# Substitutions in a nanobody against a YdhG-like protein

The target was a YdhG-like domain-containing protein from Actinomycetes.

Target sequence: MADRGSKRSKATSAPPPPPKVKPSPNDSHDVVFFRRHADDDPNELAPGMAELESWPKSVRSKVTAVIAAVAGAPPMRFSGGGYWEAMKGDMKGWFEVRVDGPNREHFRLFCLLDYEAVDDNGDPVGKPYLTIIDGRRKAFKTTISAAEYAKVSALGDEYKRRNPRSVV

Starting nanobody, numbered sequentially: QVQLQESGGGLVQAGGSLRLSCAASGYTVSKYNNAWYRQAPGKEREFVAAIFRGGSTFYADSVKGRFTISRDNAKNTVYLQMNSLKPEDTAVYYCAAFNFTGFRLNIYWGQGTQVTVSS

Here is the predicted structure of the unmutated complex.
């Protein structure tokens, strides 16, 4: 936030800006996509965005609608239909959007909830992030391999190593 | 400018029914995702129901089978039909609309309408 440029001129007298505070898990979240920093990927790929754009239109519509509904609630307290799940095991701390699509396929979007993001001044951002890191599609009755999960987790580590976060 | 105005809240006995309305202006309800949330005193806001641009709906587990979200495109209005109401449904109910500009999520909120369910 860090914001000497806010609409201060609207007030009749401007009190000092309040102290910056970290966002709460109970706030609505801003939805952002992880974008690889140029030092890590000269193409600055946004892997979750690229996956989502490649998916059938009906799946994209449902996934984005689920994300919007989740971001509006506290995401940790969202319930309904199995569309949003906390992950377990080696992916503990991650969340996934789960939808089915045509042709007997499952679609998964992998997300992190981020309460530590800062702006260019090093101050906490105003709302927590629901960060979309990556996605996968798979046929029914198959599993995403441990190697594929490791790739997702490594992107999550890359995301967390920079602050301000590299996002779109 | 997107604006949402809830109405239809009030006092109702347990087991009763109530229909909330969310009149929208500045956008077409069929082209947005629409949802209802609620917040009881001293509790966090919680998701209730959504109707998506494509017409799909989904519900919080606590209301599934009792509540129905719908929309009327001619009146540009989203509804929440609430049946078999329980005292734990007492809350301020908020209408919301969502869209994406590119990949940026925009959420627009109504001001809320009180629902009180007496035992």
């Amino acid at each position: 936030m860090a914001d000497r440029g806010s609409k201060r001129s609207k007030a009749t007298s401007a009190p000092p800006p309040p102290p910056k505070v970290k966002p709460s898990p109970n706030d609505s979240h801003d939805v952002v996509f992880f974008r690889r920093h140029a030092d890590d990927d000269p193409n600055e790929l946004a892997p979750g965005m690229a996956e989502l754009e490649s998916w059938p239109k009906s799946v994209r519509s449902k996934v984005t609608a689920v994300i919007a509904a989740v971001a509006g609630a506290p995401p940790m307290r969202f319930s309904g239909g199995g569309y949003w799940e906390a992950m377990k095991g080696d992916m503990k701390g991650w969340f996934e959007v789960r939808v089915d699509g045509p042709n007997r396929e499952h679609f998964r979007l992998f997300c992190l909830l981020d309460y530590e993001a800062v702006d260019d001044n090093g101050d906490p951002v105003g709302k927590p992030y629901l960060t979309i890191i990556d996605g996968r599609r798979k046929a029914f009755k198959t599993t995403i391999s441990a190697a594929e999960y490791a790739k997702v987790s490594a992107l999550g580590d890359e995301y967390k190593r920079r602050n301000p976060r590299s996002v779109v | 400018q997107v604006q949402l105005q809830e109405s239809g809240g009030g006092l109702v006995q347990a087991g009763g029914s109530l229909r909330l309305s969310c009149a929208a202006s500045g956008y077409t309800v069929s082209k947005y995702n629409n949802a209802w949330y609620r917040q009881a005193p001293g509790k966090e806001r919680e998701f209730v129901a959504a109707i998506f641009r494509g017409g799909s709906t989904f519900y919080a587990d606590s209301v599934k089978g009792r509540f129905t979200i719908s929309r009327d495109n001619a009146k540009n209005t989203v509804y929440l039909q609430m049946n078999s109401l329980k005292p734990e449904d007492t809350a301020v109910y908020y209408c919301a609309a969502f869209n994406f500009t590119g990949f940026r999520l925009n959420i627009y909120w109504g001001q809320g309408t009180q629902v009180t369910v007496s035992s």

All structures and binding effects described here came from computation rather than measurement.

Step 1. The substitution F103K replaced a phenylalanine in the binder's CDR3 loop that lay against target F33 and M49. For this binder, it was predicted to hinder binding severely. The variant could not be placed reliably on the target, probably because a charged lysine suited that hydrophobic patch poorly. The starting design remained the parent sequence, the best so far.

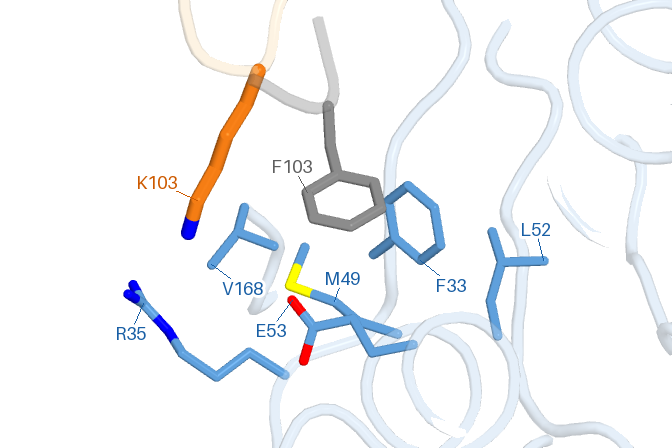
F103K overlaid on the earlier pose near target F33, M49, L52 and E53, with the old side chain gray, the new one orange and target residues blue. These views use one predicted model apiece and draw its polar contacts as dashes; the text counts only contacts that most of the models share.

Step 2. Y59N altered a CDR2 residue that grazed target S79 and G80, while F100S removed a CDR3 ring from target T64. The modelled interface was likely worse than that of the parent sequence, and both were discarded. No dependable binding geometry emerged. Lost aromatic packing was a plausible cause, although neither substitution was tested alone.

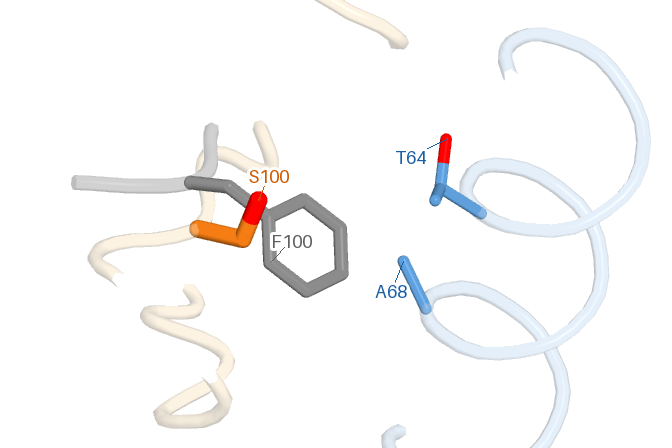
F100S overlaid on the earlier pose beside target T64 and A68.

Step 3. F58Y changed a CDR2 ring touching target V66, F78 and Y83, and F100M replaced the ring against target T64. On the target, the pair was predicted to be a large impairment and was rejected. Its placement was too uncertain for contacts to explain the result.

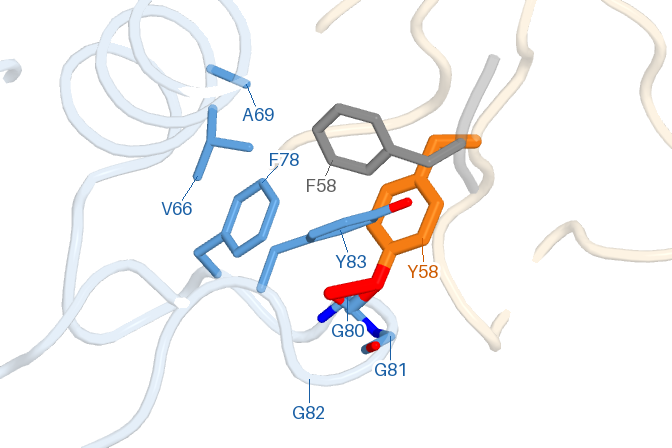
F58Y near target V66, F78 and Y83.

Step 4. L105F enlarged a CDR3 leucine resting on target V31 and A68. Modelling indicated impaired binding, so leucine stayed. The variant had no convincing pose; the rigid ring may have been too bulky for this site.

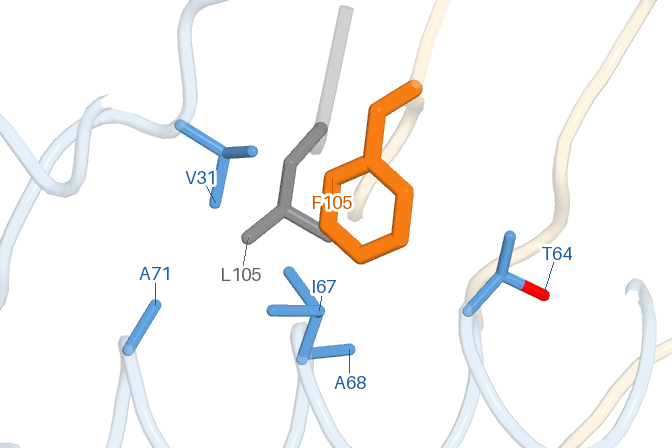
L105F near target V31, I67 and A68.

Step 5. R53K exchanged a CDR2 arginine that only brushed target S61. For this binder, the substitution was predicted to be roughly neutral and was not adopted. Lysine kept the charge and the marginal contact, which probably explained the similarity.

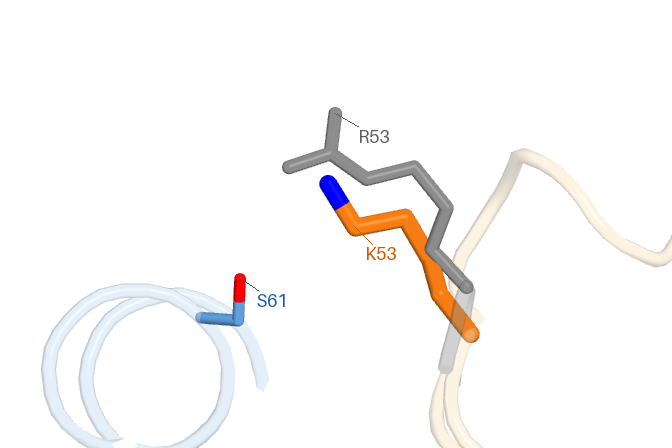
R53K beside target S61.

Step 6. S56D changed a CDR2 serine with no stable target contact, and I107F is considered next only after a different pair, F52Y and F100H, which made up this step and replaced rings against target A65 and T64, respectively. The modelled interface with F52Y and F100H was likely far worse than that of the parent sequence, and both were dropped. No reliable pose was found. Both added polarity, which may have been costly to bury.

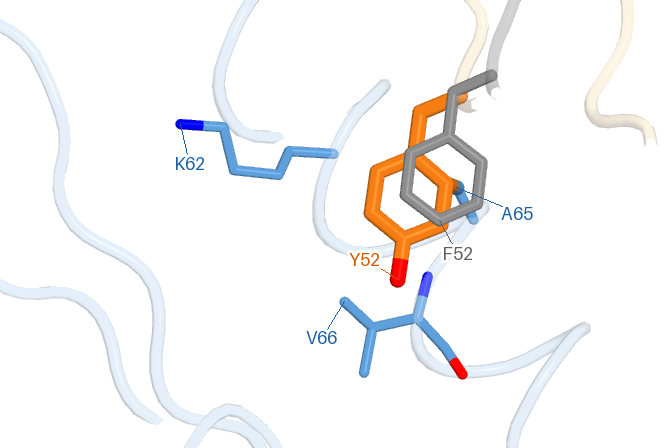
F52Y near target K62, A65 and V66.

Step 7. S56D put a negative charge on the unengaged CDR2 position, and I107F replaced a CDR3 isoleucine that skimmed target A68 and G72. On the target, the pair was predicted to be a large improvement and entered the parent sequence. Binder D56 formed a salt bridge with target K62, and binder F107 settled against target G72, where the absence of a side chain can let a ring approach the backbone. Binder F52 and F98 gained contacts with target V66 and A65, respectively, while binder F47 left target A69. Charge pairing and fuller coverage of the helix may both have contributed.

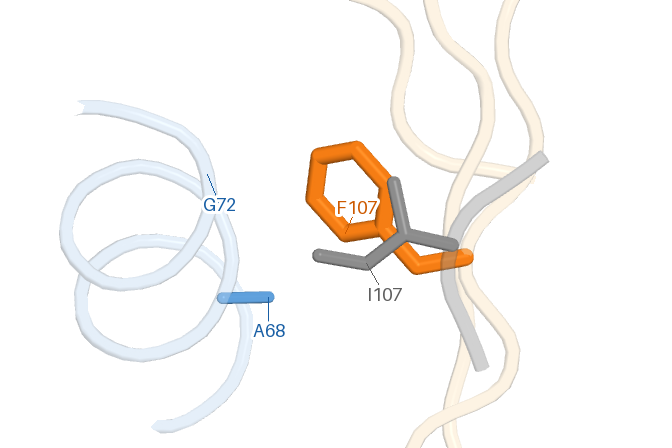
I107F beside target A68 and G72.

Step 8. K31T replaced a CDR1 lysine that made no lasting contact with the target. Modelling indicated essentially unaltered binding, and the parent sequence was kept. Threonine was equally unengaged, suggesting that this position mattered little to the interface.

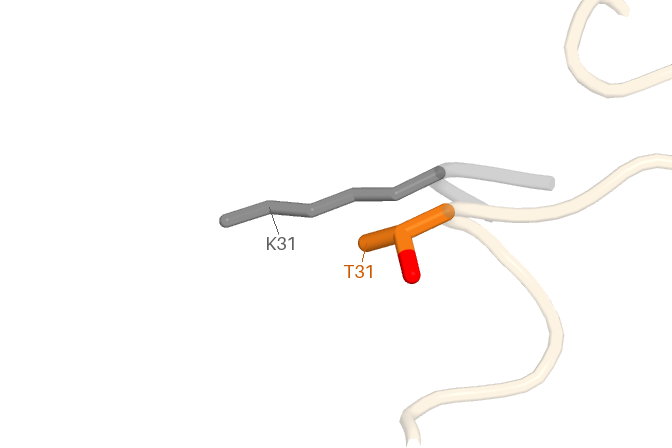
K31T, with no target residue near enough to show.

Step 9. F100I and F103I removed two CDR3 rings, the first now touching target T64 and A68, the second target F33, M49, L52 and E53. For this binder, the pair was predicted to hinder binding greatly and was discarded. Binder I100 retained only target T64, and binder I103 touched target M49 and V168. Contacts elsewhere rearranged, with binder E44 and R45 losing hydrogen bonds. The shorter, branched side chains probably could not cover the same surface.

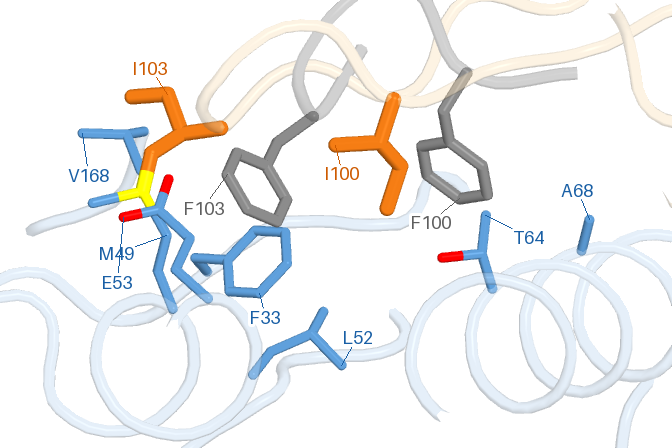
F100I and F103I near target F33, M49, T64, A68 and V168.

Step 10. F103Y added a hydroxyl to the ring against target F33, M49, L52 and E53, while F107L removed the ring on target G72. The modelled interface was likely far worse than that of the parent sequence, so neither was kept. Binder Y103 touched only target M49 and V168, and binder L107 scarcely reached target G72. Looser packing was a likely cause, but the share due to each substitution was unresolved.

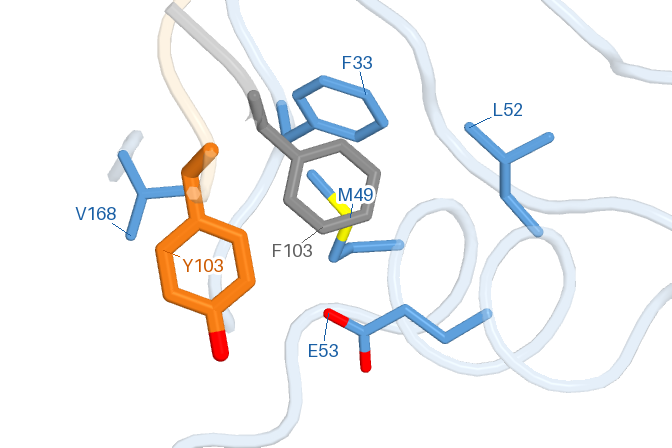
F103Y near target F33, M49, L52, E53 and V168.

Step 11. F58Y modified the ring against target F78 and Y83, and F100W enlarged the one against target T64 and A68. On the target, the pair was a predicted improvement and was carried forward. Binder W100 kept both contacts, reached target V31 and hydrogen-bonded to the backbone of target T64. Binder Y58 retained only target Y83, while the backbone of binder D61 gained a hydrogen bond to target S79. Tryptophan's broad ring and NH donor offered a plausible explanation, although it was not tested alone.

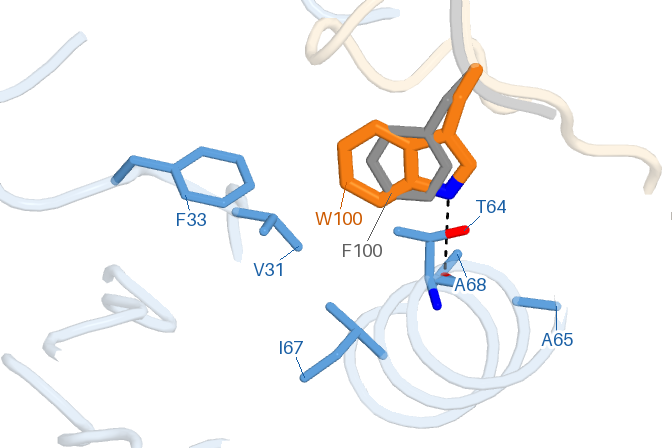
F100W near target V31, T64 and A68.

Step 12. R104L and N106W changed two CDR3 residues, neither in steady contact with the target. Modelling indicated greatly impaired binding, and both were rejected. The new side chains also stayed unengaged, while binder E44, F98 and F103 lost contact with target P74, A65 and L52, respectively. The effect was probably indirect, perhaps through a change in loop shape.

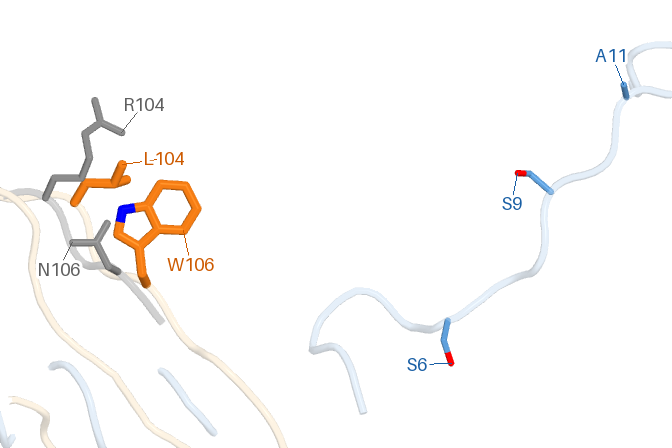
R104L and N106W with target S6, S9 and A11.

Step 13. F52I replaced the CDR2 ring lying across target A65 and V66. For this binder, it was predicted to hinder binding severely, so phenylalanine stayed. Isoleucine reached only target A65, and losses elsewhere included the hydrogen bond from binder D61 to target S79. The ring's reach apparently helped seat the binder on the helix.

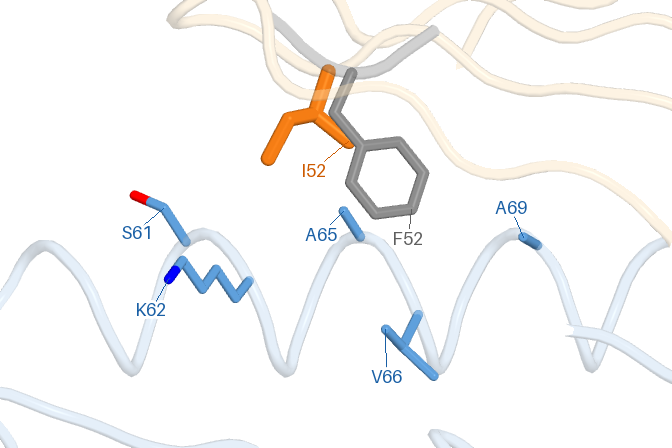
F52I near target K62, A65 and V66.

Step 14. Y58L replaced a CDR2 tyrosine that leaned on target Y83. The modelled interface was likely better than that of the parent sequence, and leucine was adopted. It contacted target F78, G80 and Y83, while binder F52 gained contact with target K62. A compact hydrophobic side chain probably fitted this glycine-rich target loop more closely.

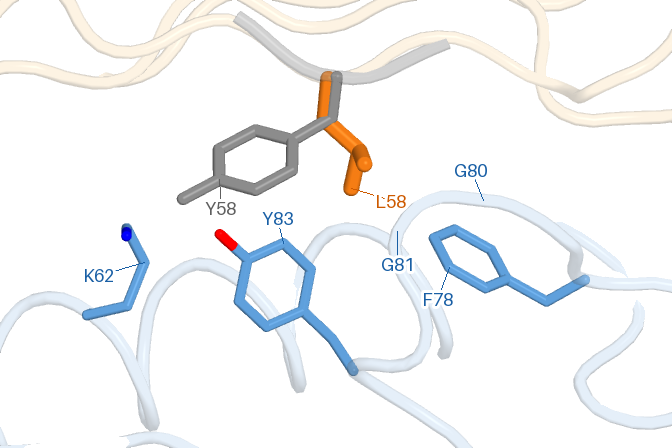
Y58L near target F78, G80 and Y83.

Step 15. F52I removed the ring now touching target K62, A65 and V66, and F103Y modified the ring against target F33, M49, L52 and E53. On the target, the pair was a predicted impairment and was dropped. Binder Y103 hydrogen-bonded to target E53 but left target L52. Binder I52 lost target V66, and binder L58 lost target F78 and G80. The new bond apparently did not offset the reduced packing.

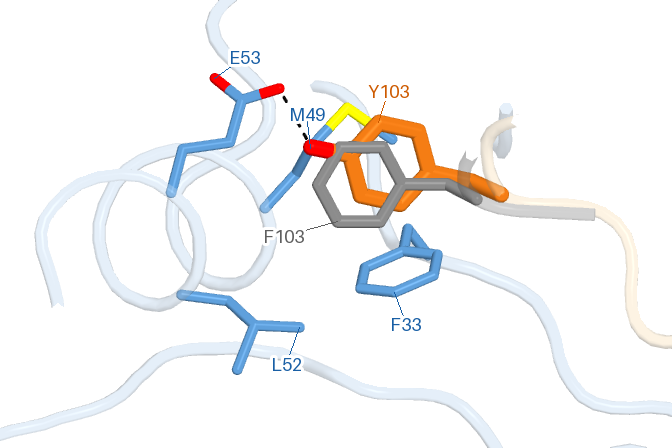
F103Y among target F33, M49, L52 and E53.

Step 16. F52I alone replaced the same ring against target K62, A65 and V66. Modelling indicated impaired binding, and the parent sequence stood. Isoleucine again missed target V66, and binder L58 again withdrew from target F78 and G80. This suggested that binder F52 supported its neighbour's packing, and that its removal could account for the preceding result.

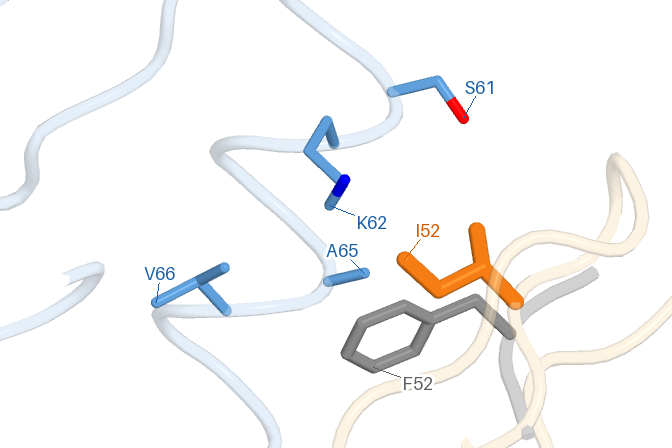
F52I beside target S61, K62, A65 and V66.

Step 17. G102N changed a CDR3 glycine without a persistent target contact, and F103Y again modified the ring against target F33, M49, L52 and E53. For this binder, the pair was predicted to be about neutral and was not adopted. Asparagine found no steady partner, while tyrosine kept all those contacts except target L52. The patch thus appeared to tolerate tyrosine in this setting.

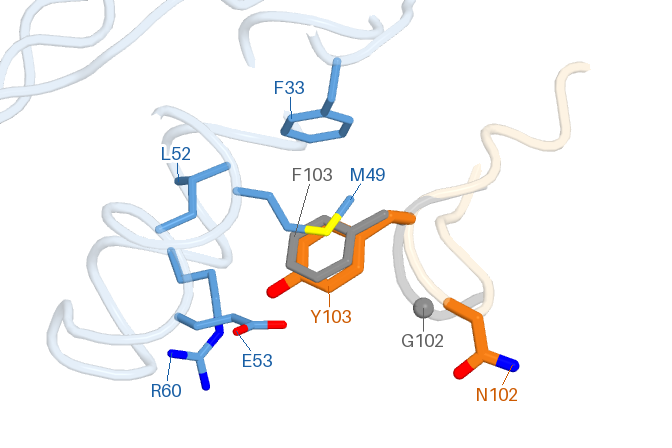
G102N and F103Y near target F33, M49, E53 and R60.

The best design overall came from step 14. It carried S56D, F58L, F100W and I107F relative to the start, had a confidently modelled interface and was predicted to bind far better.

Final sequence: QVQLQESGGGLVQAGGSLRLSCAASGYTVSKYNNAWYRQAPGKEREFVAAIFRGGDTLYADSVKGRFTISRDNAKNTVYLQMNSLKPEDTAVYYCAAFNWTGFRLNFYWGQGTQVTVSS

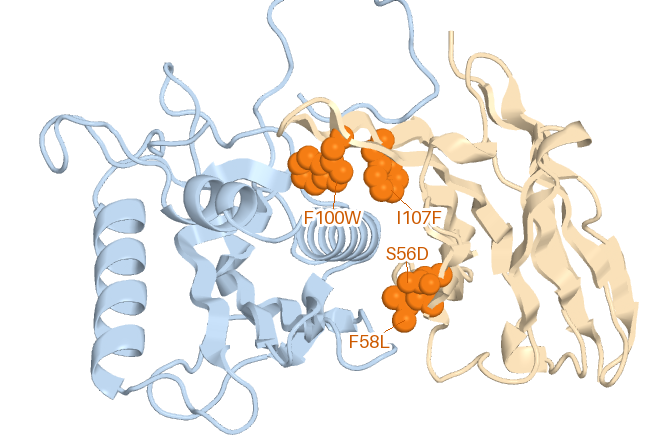
The final complex, with the target pale blue, the binder pale orange and the substituted side chains as orange spheres.

The predictions favored broad hydrophobic coverage of the target helix from K62 to G72. On the binder, this meant phenylalanine at 52 and 107, tryptophan at 100 and leucine at 105, with aspartate at 56 pairing with target K62. The choices at 56, 100 and 107 were supported only by paired substitutions. Beside the helix, the predictions favored leucine at binder position 58 against target F78, G80 and Y83, and an aromatic ring at binder position 103 against target F33 and M49. Binder Y37, E44, R45, F47, F98 and W109 also carried the interface but were never varied.

The predictions argued against lysine at binder position 103, isoleucine at 52 and phenylalanine at 105. They also disfavored every pair that put a smaller side chain at 100, and the joint replacement of binder R104 and N106 with hydrophobic residues, even though neither steadily touched the target.